Target, a BrnT family toxin from Pseudomonadota: MGEKIAGFDWDEGNWPKCGKHGVSLDEIEQVLRHMTFRIPDPNPGETRYRTAGRAPDGRIVFIVYTHRERDGYIYLRLISARHMHDKEVRAYEQIEKAMAKPADG

Starting minibinder: DDDDDYEKNLREMIESFLKYFKKIKSKEAKKGFVELFKFQLDEWYDEVSKKIDDEEELEKLEKIIKEALRDFRKMIR

Predicted structure:
Amino acid sequence: MGEKIAGFDWDEGNWPKCGKHGVSLDEIEQVLRHMTFRIPDPNPGETRYRTAGRAPDGRIVFIVYTHRERDGYIYLRLISARHMHDKEVRAYEQIEKAMAKPADG
Amino acid sequence: DDDDDYEKNLREMIESFLKYFKKIKSKEAKKGFVELFKFQLDEWYDEVSKKIDDEEELEKLEKIIKEALRDFRKMIR
Repeated sequence: MGEKIAGFDWDEGNWPKCGKHGVSLDEIEQVLRHMTFRIPDPNPGETRYRTAGRAPDGRIVFIVYTHRERDGYIYLRLISARHMHDKEVRAYEQIEKAMAKPADG
Repeated sequence: DDDDDYEKNLREMIESFLKYFKKIKSKEAKKGFVELFKFQLDEWYDEVSKKIDDEEELEKLEKIIKEALRDFRKMIR
């Protein structure tokens, strides 16, 4: 059974602070709704996750987020978001291609 | 003390990535994730090199990084 993701957890503790790198709230939510991978990120006190995805303008957004659980549902809470540097983009595109081949792979 | 902490932190980062890396099924995805991890380690090393002056410690850290990446790349084959 996969987790029950109900939505996003926004408040003054993470927004507008997390918009300081120029990634809009709508872009962040779209990337998170369509994420194809997540890597656990060791952190004292709480588990965080790293992921990435393409925004509507074609740029790749790198995201660190965590979970907040309420009433058996999980909400995604943004920790940070930025566009990928050029050197990171090639590695991401390799992952993206690998994840796009699930049919009869 | 601080030098020992840097090596310990590096080995913990490598071990955490190794646990995740072993779960990846796709060979192409493994290649991409190793390269992303390399960029993470390069940034980490650059920041550490600004904080310590000990060339022997920096060479040790760099050797650990290079060997870990070599090992991960062999695991793809």

Nothing here was measured in the lab: all structures and effects on binding are a model's predictions.

## Step 1: Y20I/F33V/Q40L

With Y20I in the binder's first helix and F33V/Q40L in its second, the modelled interaction gets weaker. Originally, Tyr20 lies against the target's Ile39 and Pro40, Phe33 against its Phe37, Ile39, Ile95 and Met99, and Gln40 against its Arg50. The variant cannot be placed reliably, so the loss of aromatic surface is only a possible cause. The starting design remains the current lead.

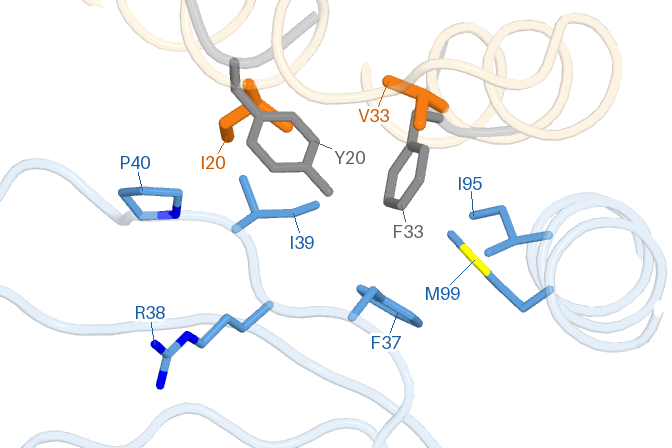
Y20I and F33V, laid onto the earlier pose near target Phe37, Ile39, Pro40, Ile95 and Met99, with old side chains gray, new ones orange and target residues blue. The close-ups each come from a single predicted structure, whose polar contacts are dashed; only those that persist from model to model count as bonds in the text.

## Step 2: E28I

Swapping Glu28 in the binder's second helix for isoleucine leaves the modelled interaction essentially unchanged. A hydrogen bond to target Gln94 gives way to packing against Gln94 and Ala98, apparently an even trade on this helical surface. The mutation is not kept.

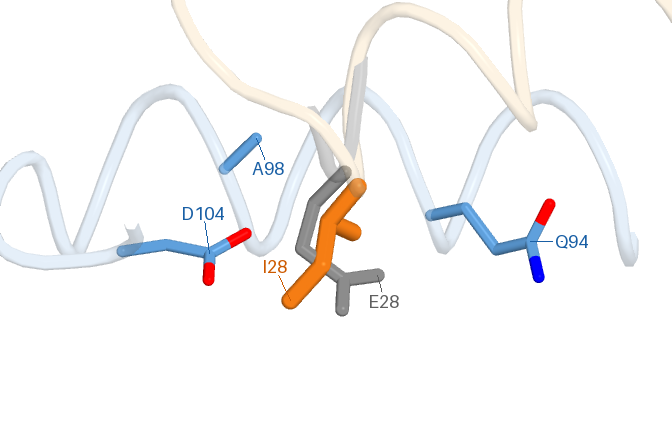
E28I beside target Gln94 and Ala98.

## Step 3: I24L

Leucine in place of Ile24, in the loop after the binder's first helix, makes the design more likely to bind, by the model. Isoleucine has no consistent partner, whereas leucine, branching farther from the backbone, reaches target Met99.

Other contacts shift too. Binder Asn9 gains a hydrogen bond to the backbone of target Pro42, and binder Met13 and Phe39 meet target Arg50 and His85, respectively. Binder Glu28 loses its bond to target Gln94, and Phe33 leaves target Phe37. The benefit may therefore extend beyond the mutated site. I24L is carried forward.

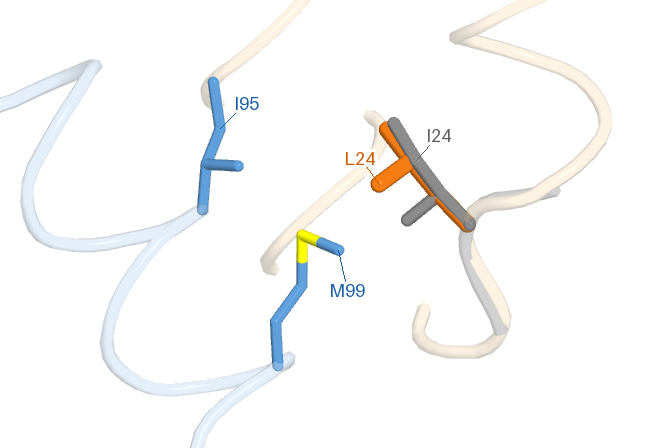
I24L near target Ile95 and Met99, with the old binder laid onto the new pose.

## Step 4: D5E/Y20L/F33V

The modelled interaction gets stronger with D5E/Y20L/F33V. In the binder's first helix, Glu5 retains contact with target Pro44 and adds a hydrogen bond to the Gly45 backbone, plausibly through its extra length. Leu20 only grazes target Met99, giving up tyrosine's packing with target Phe37 and Ile39 and its bond to the Arg38 backbone. Val33 stays against target Ile95, which binder Leu24 now also meets. No single mutation can take the credit, and all three enter the current lead.

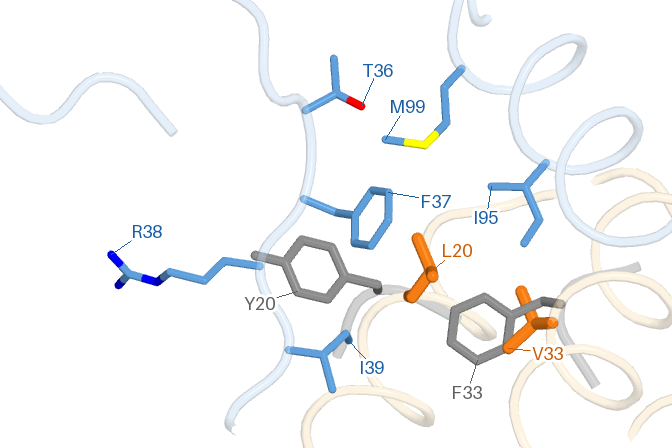
Y20L and F33V among target Phe37, Arg38, Ile39, Ile95 and Met99.

## Step 5: E5D/L24V/E35Q

By the model, a binder carrying E5D/L24V/E35Q is less likely to bind. Asp5 still touches target Pro44 but loses the bond to Gly45, while Val24 keeps target Ala98 but loses Ile95. Closer contact of binder Gln35 with target Ala91, and of binder Leu20 with target Ile95, does not compensate. Side-chain reach at positions 5 and 24 may matter. The current lead stands.

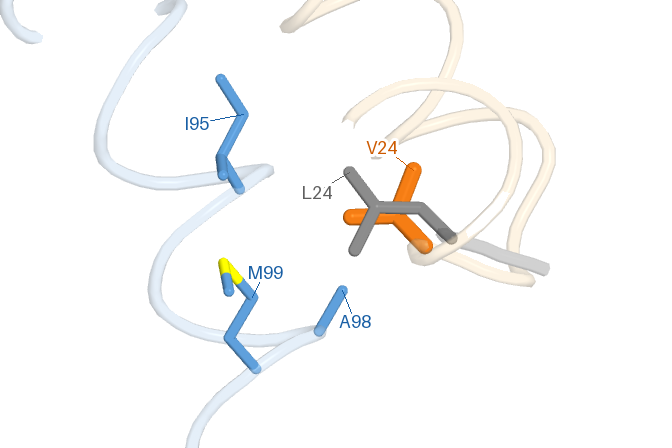
L24V facing target Ile95, Ala98 and Met99.

## Step 6: N9S/L20Y

N9S/L20Y, both in the binder's first helix, makes the modelled interaction much weaker. In the current lead, Asn9 hydrogen-bonds to the target backbone at Pro42 and Asn43, and Leu20 just brushes target Met99. Serine may be too short to engage that backbone, but without a dependable pose its effect cannot be told from tyrosine's. Neither is kept.

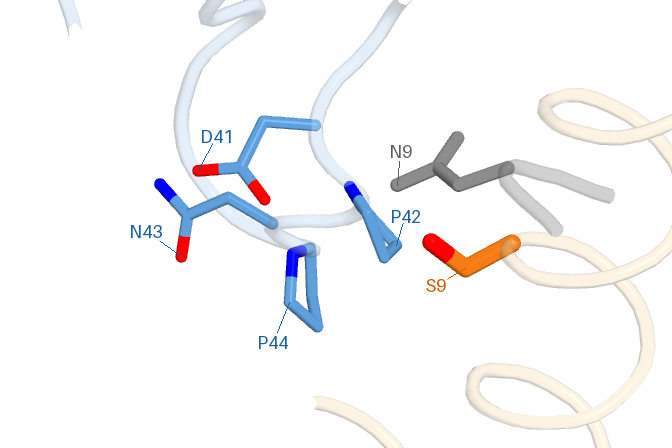
N9S next to the target loop from Asp41 to Pro44.

## Step 7: Q40F

Turning Gln40 of the binder's second helix into phenylalanine leaves the design far less likely to bind, by the model. Glutamine hydrogen-bonds to target Arg50 and Glu88 while resting on Phe62. The ring touches target Phe37, Ile39, Arg50, Thr51 and Phe62 but cannot make those bonds. Binder Met13, Leu24 and Leu36 also lose target Arg50, Ile95 and Glu88, respectively, suggesting that the bulk disturbs the wider fit. Broader contact at one residue can cost contact elsewhere, and Gln40 stays.

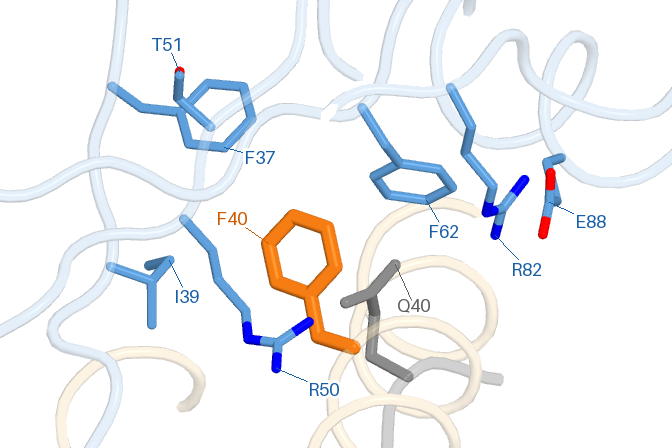
Q40F surrounded by target Phe37, Ile39, Arg50, Phe62 and Glu88.

## Step 8: E5Y/E12Y/G32Q

Enlarging three side chains through E5Y/E12Y/G32Q weakens the modelled interaction sharply. Tyr5 trades the backbone bond at target Gly45 for one at Asn43. Tyr12 and Gln32, at previously marginal positions, settle against target Pro40 and Ala91. However, binder Asn9 loses its bonds to the target backbone and Ser16 leaves target Pro40, so the larger residues may hold the first helix out of place. The variant is dropped.

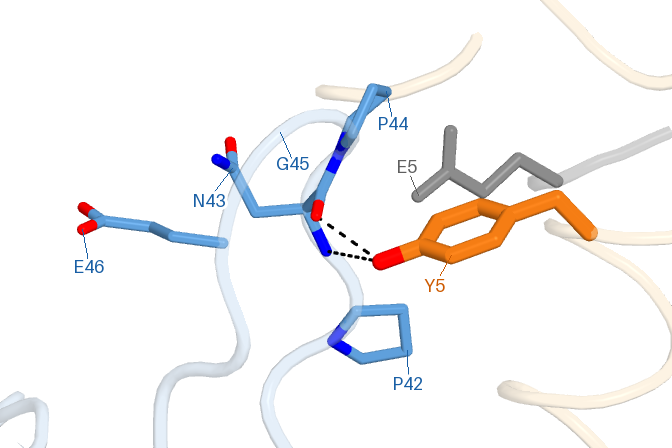
E5Y alongside target Asn43, Pro44 and Gly45.

## Step 9: E5W/N9K/Q40D

The model finds binding far less likely after E5W/N9K/Q40D. Each replaced residue makes hydrogen bonds in the current lead: Glu5 and Asn9 to the target loop's backbone, Gln40 to target Arg50 and Glu88. Aspartate could bring an unwelcome negative charge near Glu88, but the variant's placement is too uncertain to show this. The current lead is unchanged.

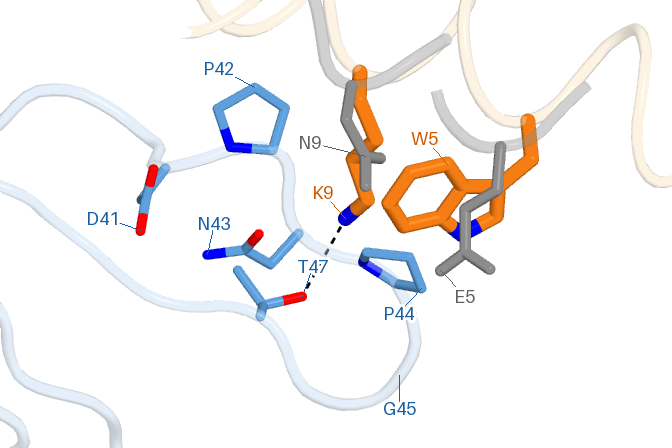
N9K and E5W by target Pro42, Asn43, Pro44 and Gly45.

## Step 10: Y6F/Q40I/W44K

A much weaker modelled interaction follows Y6F/Q40I/W44K. Phe6 preserves contact with target Pro44, and Ile40 retains target Phe62 without glutamine's hydrogen bonds. Trp44, in the second helix, lies on target Pro42 and bonds to Asn43; lysine instead bonds to the Pro42 backbone and forms a salt bridge with target Asp41. Meanwhile, binder Glu47 comes near that same acid, Asn9 loses its backbone bonds and Met13 leaves target Arg50. New charge pairing seems insufficient to cover these costs, and nothing is kept.

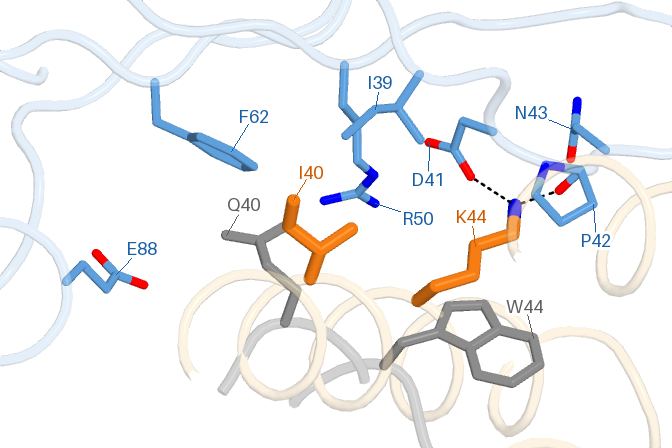
W44K and Q40I with target Asp41, Pro42, Asn43, Arg50, Phe62 and Glu88.

## Step 11: V33L/W44Y/V48I

V33L/W44Y/V48I, three conservative changes in the second helix, makes the design much less likely to bind, by the model. Leu33 still meets target Ile95, and Ile48 loses only a faint contact with target Asn43. Tyr44 remains on target Pro42 but lacks tryptophan's hydrogen bond to Asn43. That loss may contribute, though the contacts hardly explain so large a drop. The current lead holds.

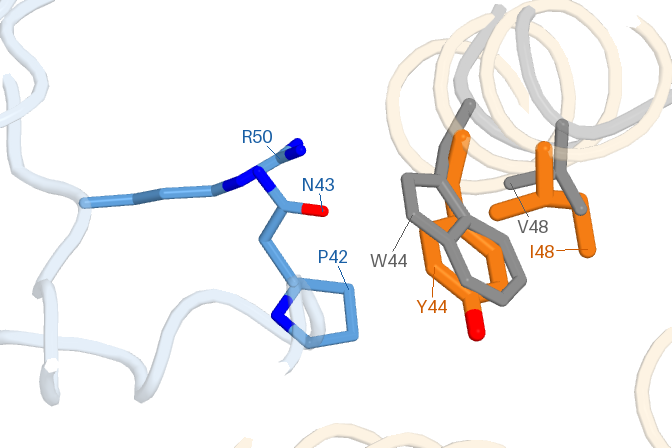
W44Y and V48I near target Pro42, Asn43 and Arg50.

## Step 12: N9K/F39L

Pairing N9K in the first helix with F39L in the second strengthens the modelled interaction. Lys9 stays against target Pro42 without asparagine's backbone bonds. Leu39 keeps target Lys87 and Glu88 but releases His85, and binder Glu35 gains contact with target Ala91. These changes do not readily explain the gain. N9K also appears in step 9, a reminder that a mutation cannot be judged from one combination. This pair joins the current lead.

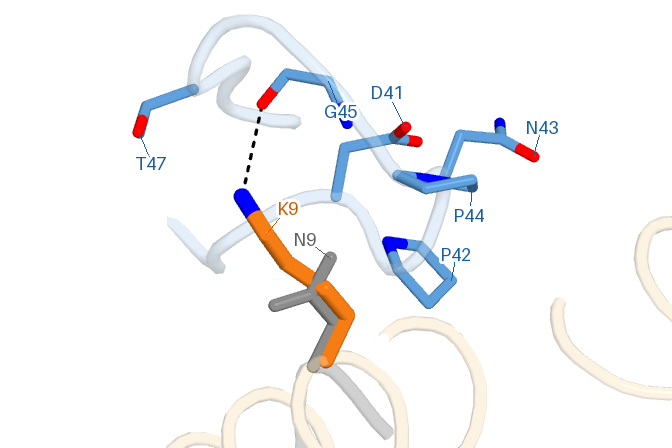
N9K at the target loop around Pro42, Asn43 and Gly45.

## Step 13: S16D/A29N/W44L

With S16D/A29N/W44L, the modelled interaction becomes far weaker. No trustworthy pose emerges, leaving only the old contacts as clues. Aspartate puts a charge where Ser16 meets the target's nonpolar Ile39 and Pro40. Asparagine adds bulk where Ala29 skims the target helix, and leucine cannot reproduce Trp44's bond to target Asn43. Any of these could hurt, and all are discarded.

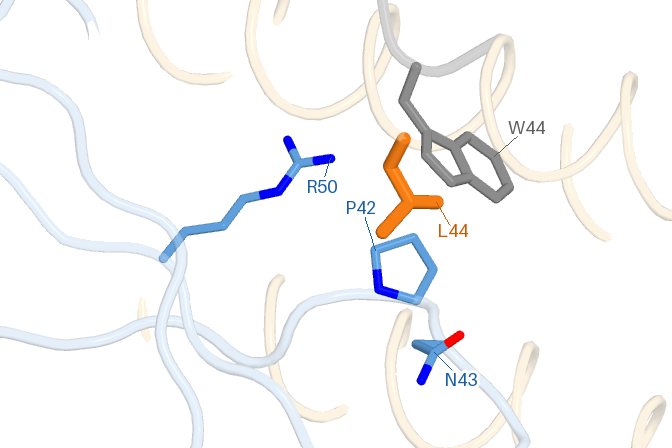
W44L opposite target Pro42, Asn43 and Arg50.

## Step 14: F17Y/E28K/K31Q

Binding becomes more likely, by the model, with F17Y/E28K/K31Q. In the first helix, Tyr17 rests on target Ile39 just as phenylalanine does. In the second, position 28 still only grazes target Gln94, and position 31 has no stable partner before or after. The contacts leave the improvement unexplained. The variant becomes the current lead.

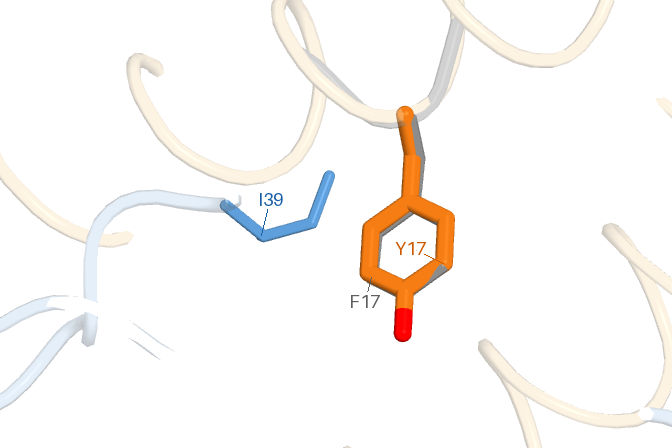
F17Y against target Ile39.

## Step 15: K23S

Shortening Lys23 to serine at the end of the binder's first helix makes little difference to the modelled interaction. Lysine's glancing contact with target Thr36 disappears, which suggests it contributes little. The current lead keeps Lys23.

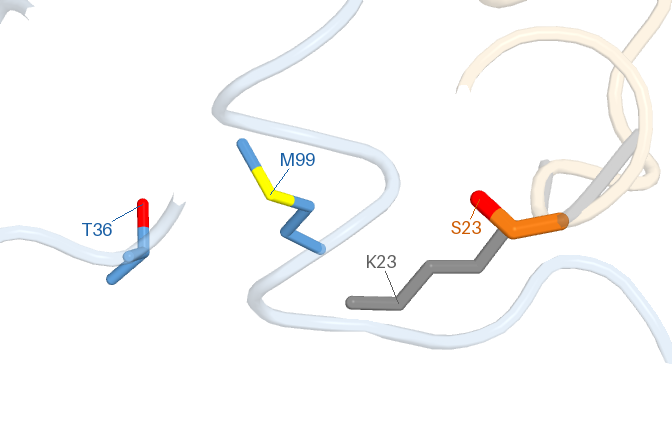
K23S with target Thr36 and Met99.

## Step 16: A29Q/V33L/L39F

A29Q/V33L/L39F enlarges three second-helix residues, and the modelled interaction gets weaker. Gln29 remains marginal, and Leu33 stays on target Ile95. Phe39 regains target His85 but loses Lys87. Binder Glu35 parts from target Ala91, although Leu20 picks up target Ile39 and Met99. Together with step 12, this hints that leucine suits binder position 39, but neither step isolates it. The mutations are set aside.

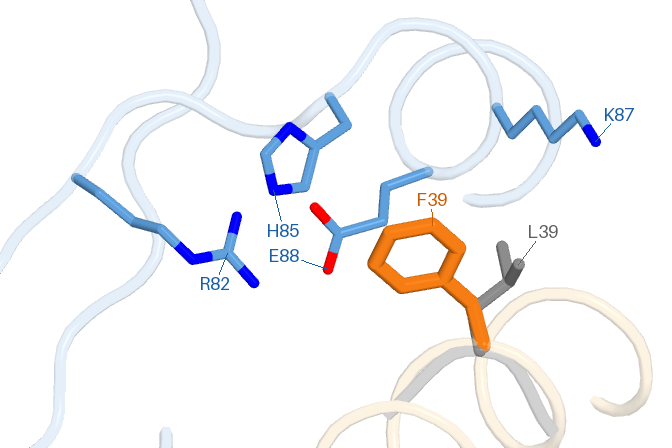
L39F among target Arg82, His85, Lys87 and Glu88.

## Step 17: M13S/S16G/Q40L

After M13S/S16G/Q40L, the design is about as likely to bind as before, by the model. Ser13 gives up methionine's contacts with target Ile39 and Arg50, keeps Pro42 and bonds to the Pro40 backbone. Gly16 largely loses target Pro40. Leu40 lies against target Phe62 and Glu88 without hydrogen bonds, so glutamine's bonds are dispensable in this setting. New packing by binder Lys9 and Leu20 may offset the losses. The current lead is retained.

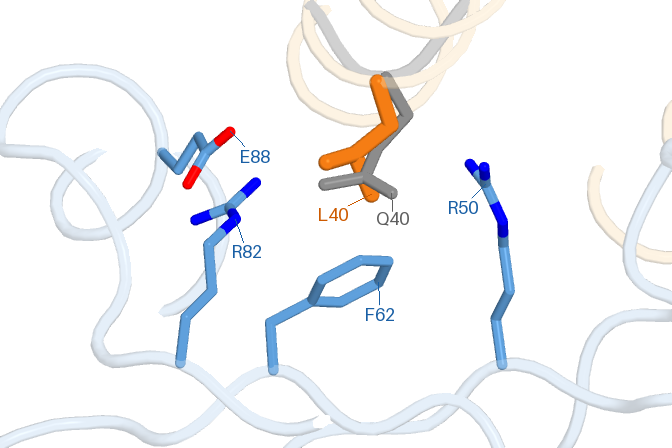
Q40L beside target Arg50, Phe62, Arg82 and Glu88.

## Step 18: D2F/L10Y

Adding aromatic rings to the first helix through D2F/L10Y greatly weakens the modelled interaction. Neither ring finds a lasting partner, and of the old residues only Leu10 brushes the target, at Pro42. Elsewhere, binder Lys9 loses a bond to the target's Gly45 backbone that it makes in the current lead, and Met13 leaves target Arg50. The harm thus seems indirect, perhaps from a shift of the helix. Both mutations are rejected.

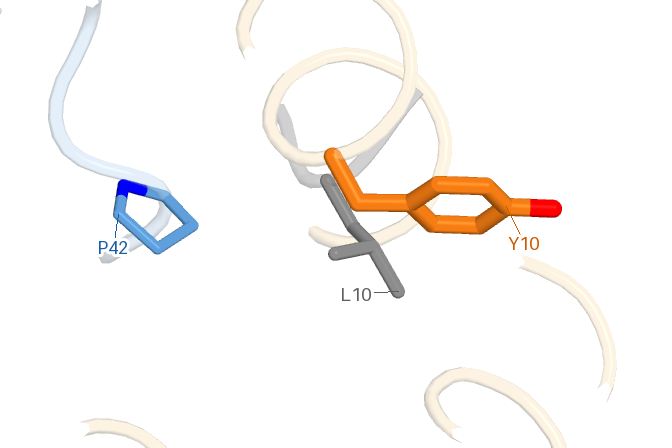
L10Y near target Pro42.

## The final design and what the target favors

The best design overall is the lead from step 14, which carries D5E/N9K/F17Y/Y20L/I24L/E28K/K31Q/F33V/F39L. By the model, it is far more likely to bind than the starting design.

Final sequence: DDDDEYEKKLREMIESYLKLFKKLKSKKAKQGVVELFKLQLDEWYDEVSKKIDDEEELEKLEKIIKEALRDFRKMIR

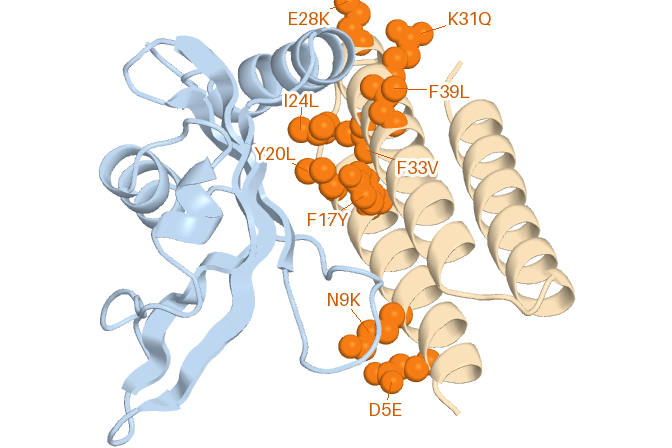
The final complex, with the target pale blue, the binder pale orange and side chains that differ from the start as orange spheres.

Along the target loop from Ile39 to Gly45, the predictions favor nonpolar packing combined with well-placed hydrogen bonds. Binder Tyr6, Met13, Tyr17 and the small Ser16 supply packing, while the long, polar Glu5 and Lys9 reach the loop's backbone. Binder Trp44 both packs and bonds, and every variant replacing it fares much worse, though always with other mutations present.

Against the target's helical surface, they favor aliphatic side chains: binder Leu24, Val33 and Leu36 around target Ile95, and binder Leu39 along target Lys87 and Glu88. Leucine at 24 is the only gain shown by a single mutation. Near target Arg50, Phe62 and Glu88, binder position 40 suits glutamine, with the similarly sized leucine tolerated in one combination.

The predictions argue against phenylalanine at binder position 40 and, less directly, against shortening positions 5 and 24 or putting aromatic rings at 2, 5, 10 and 12. Above all, they disfavor new contacts that come at the expense of the first helix's fit along the target loop.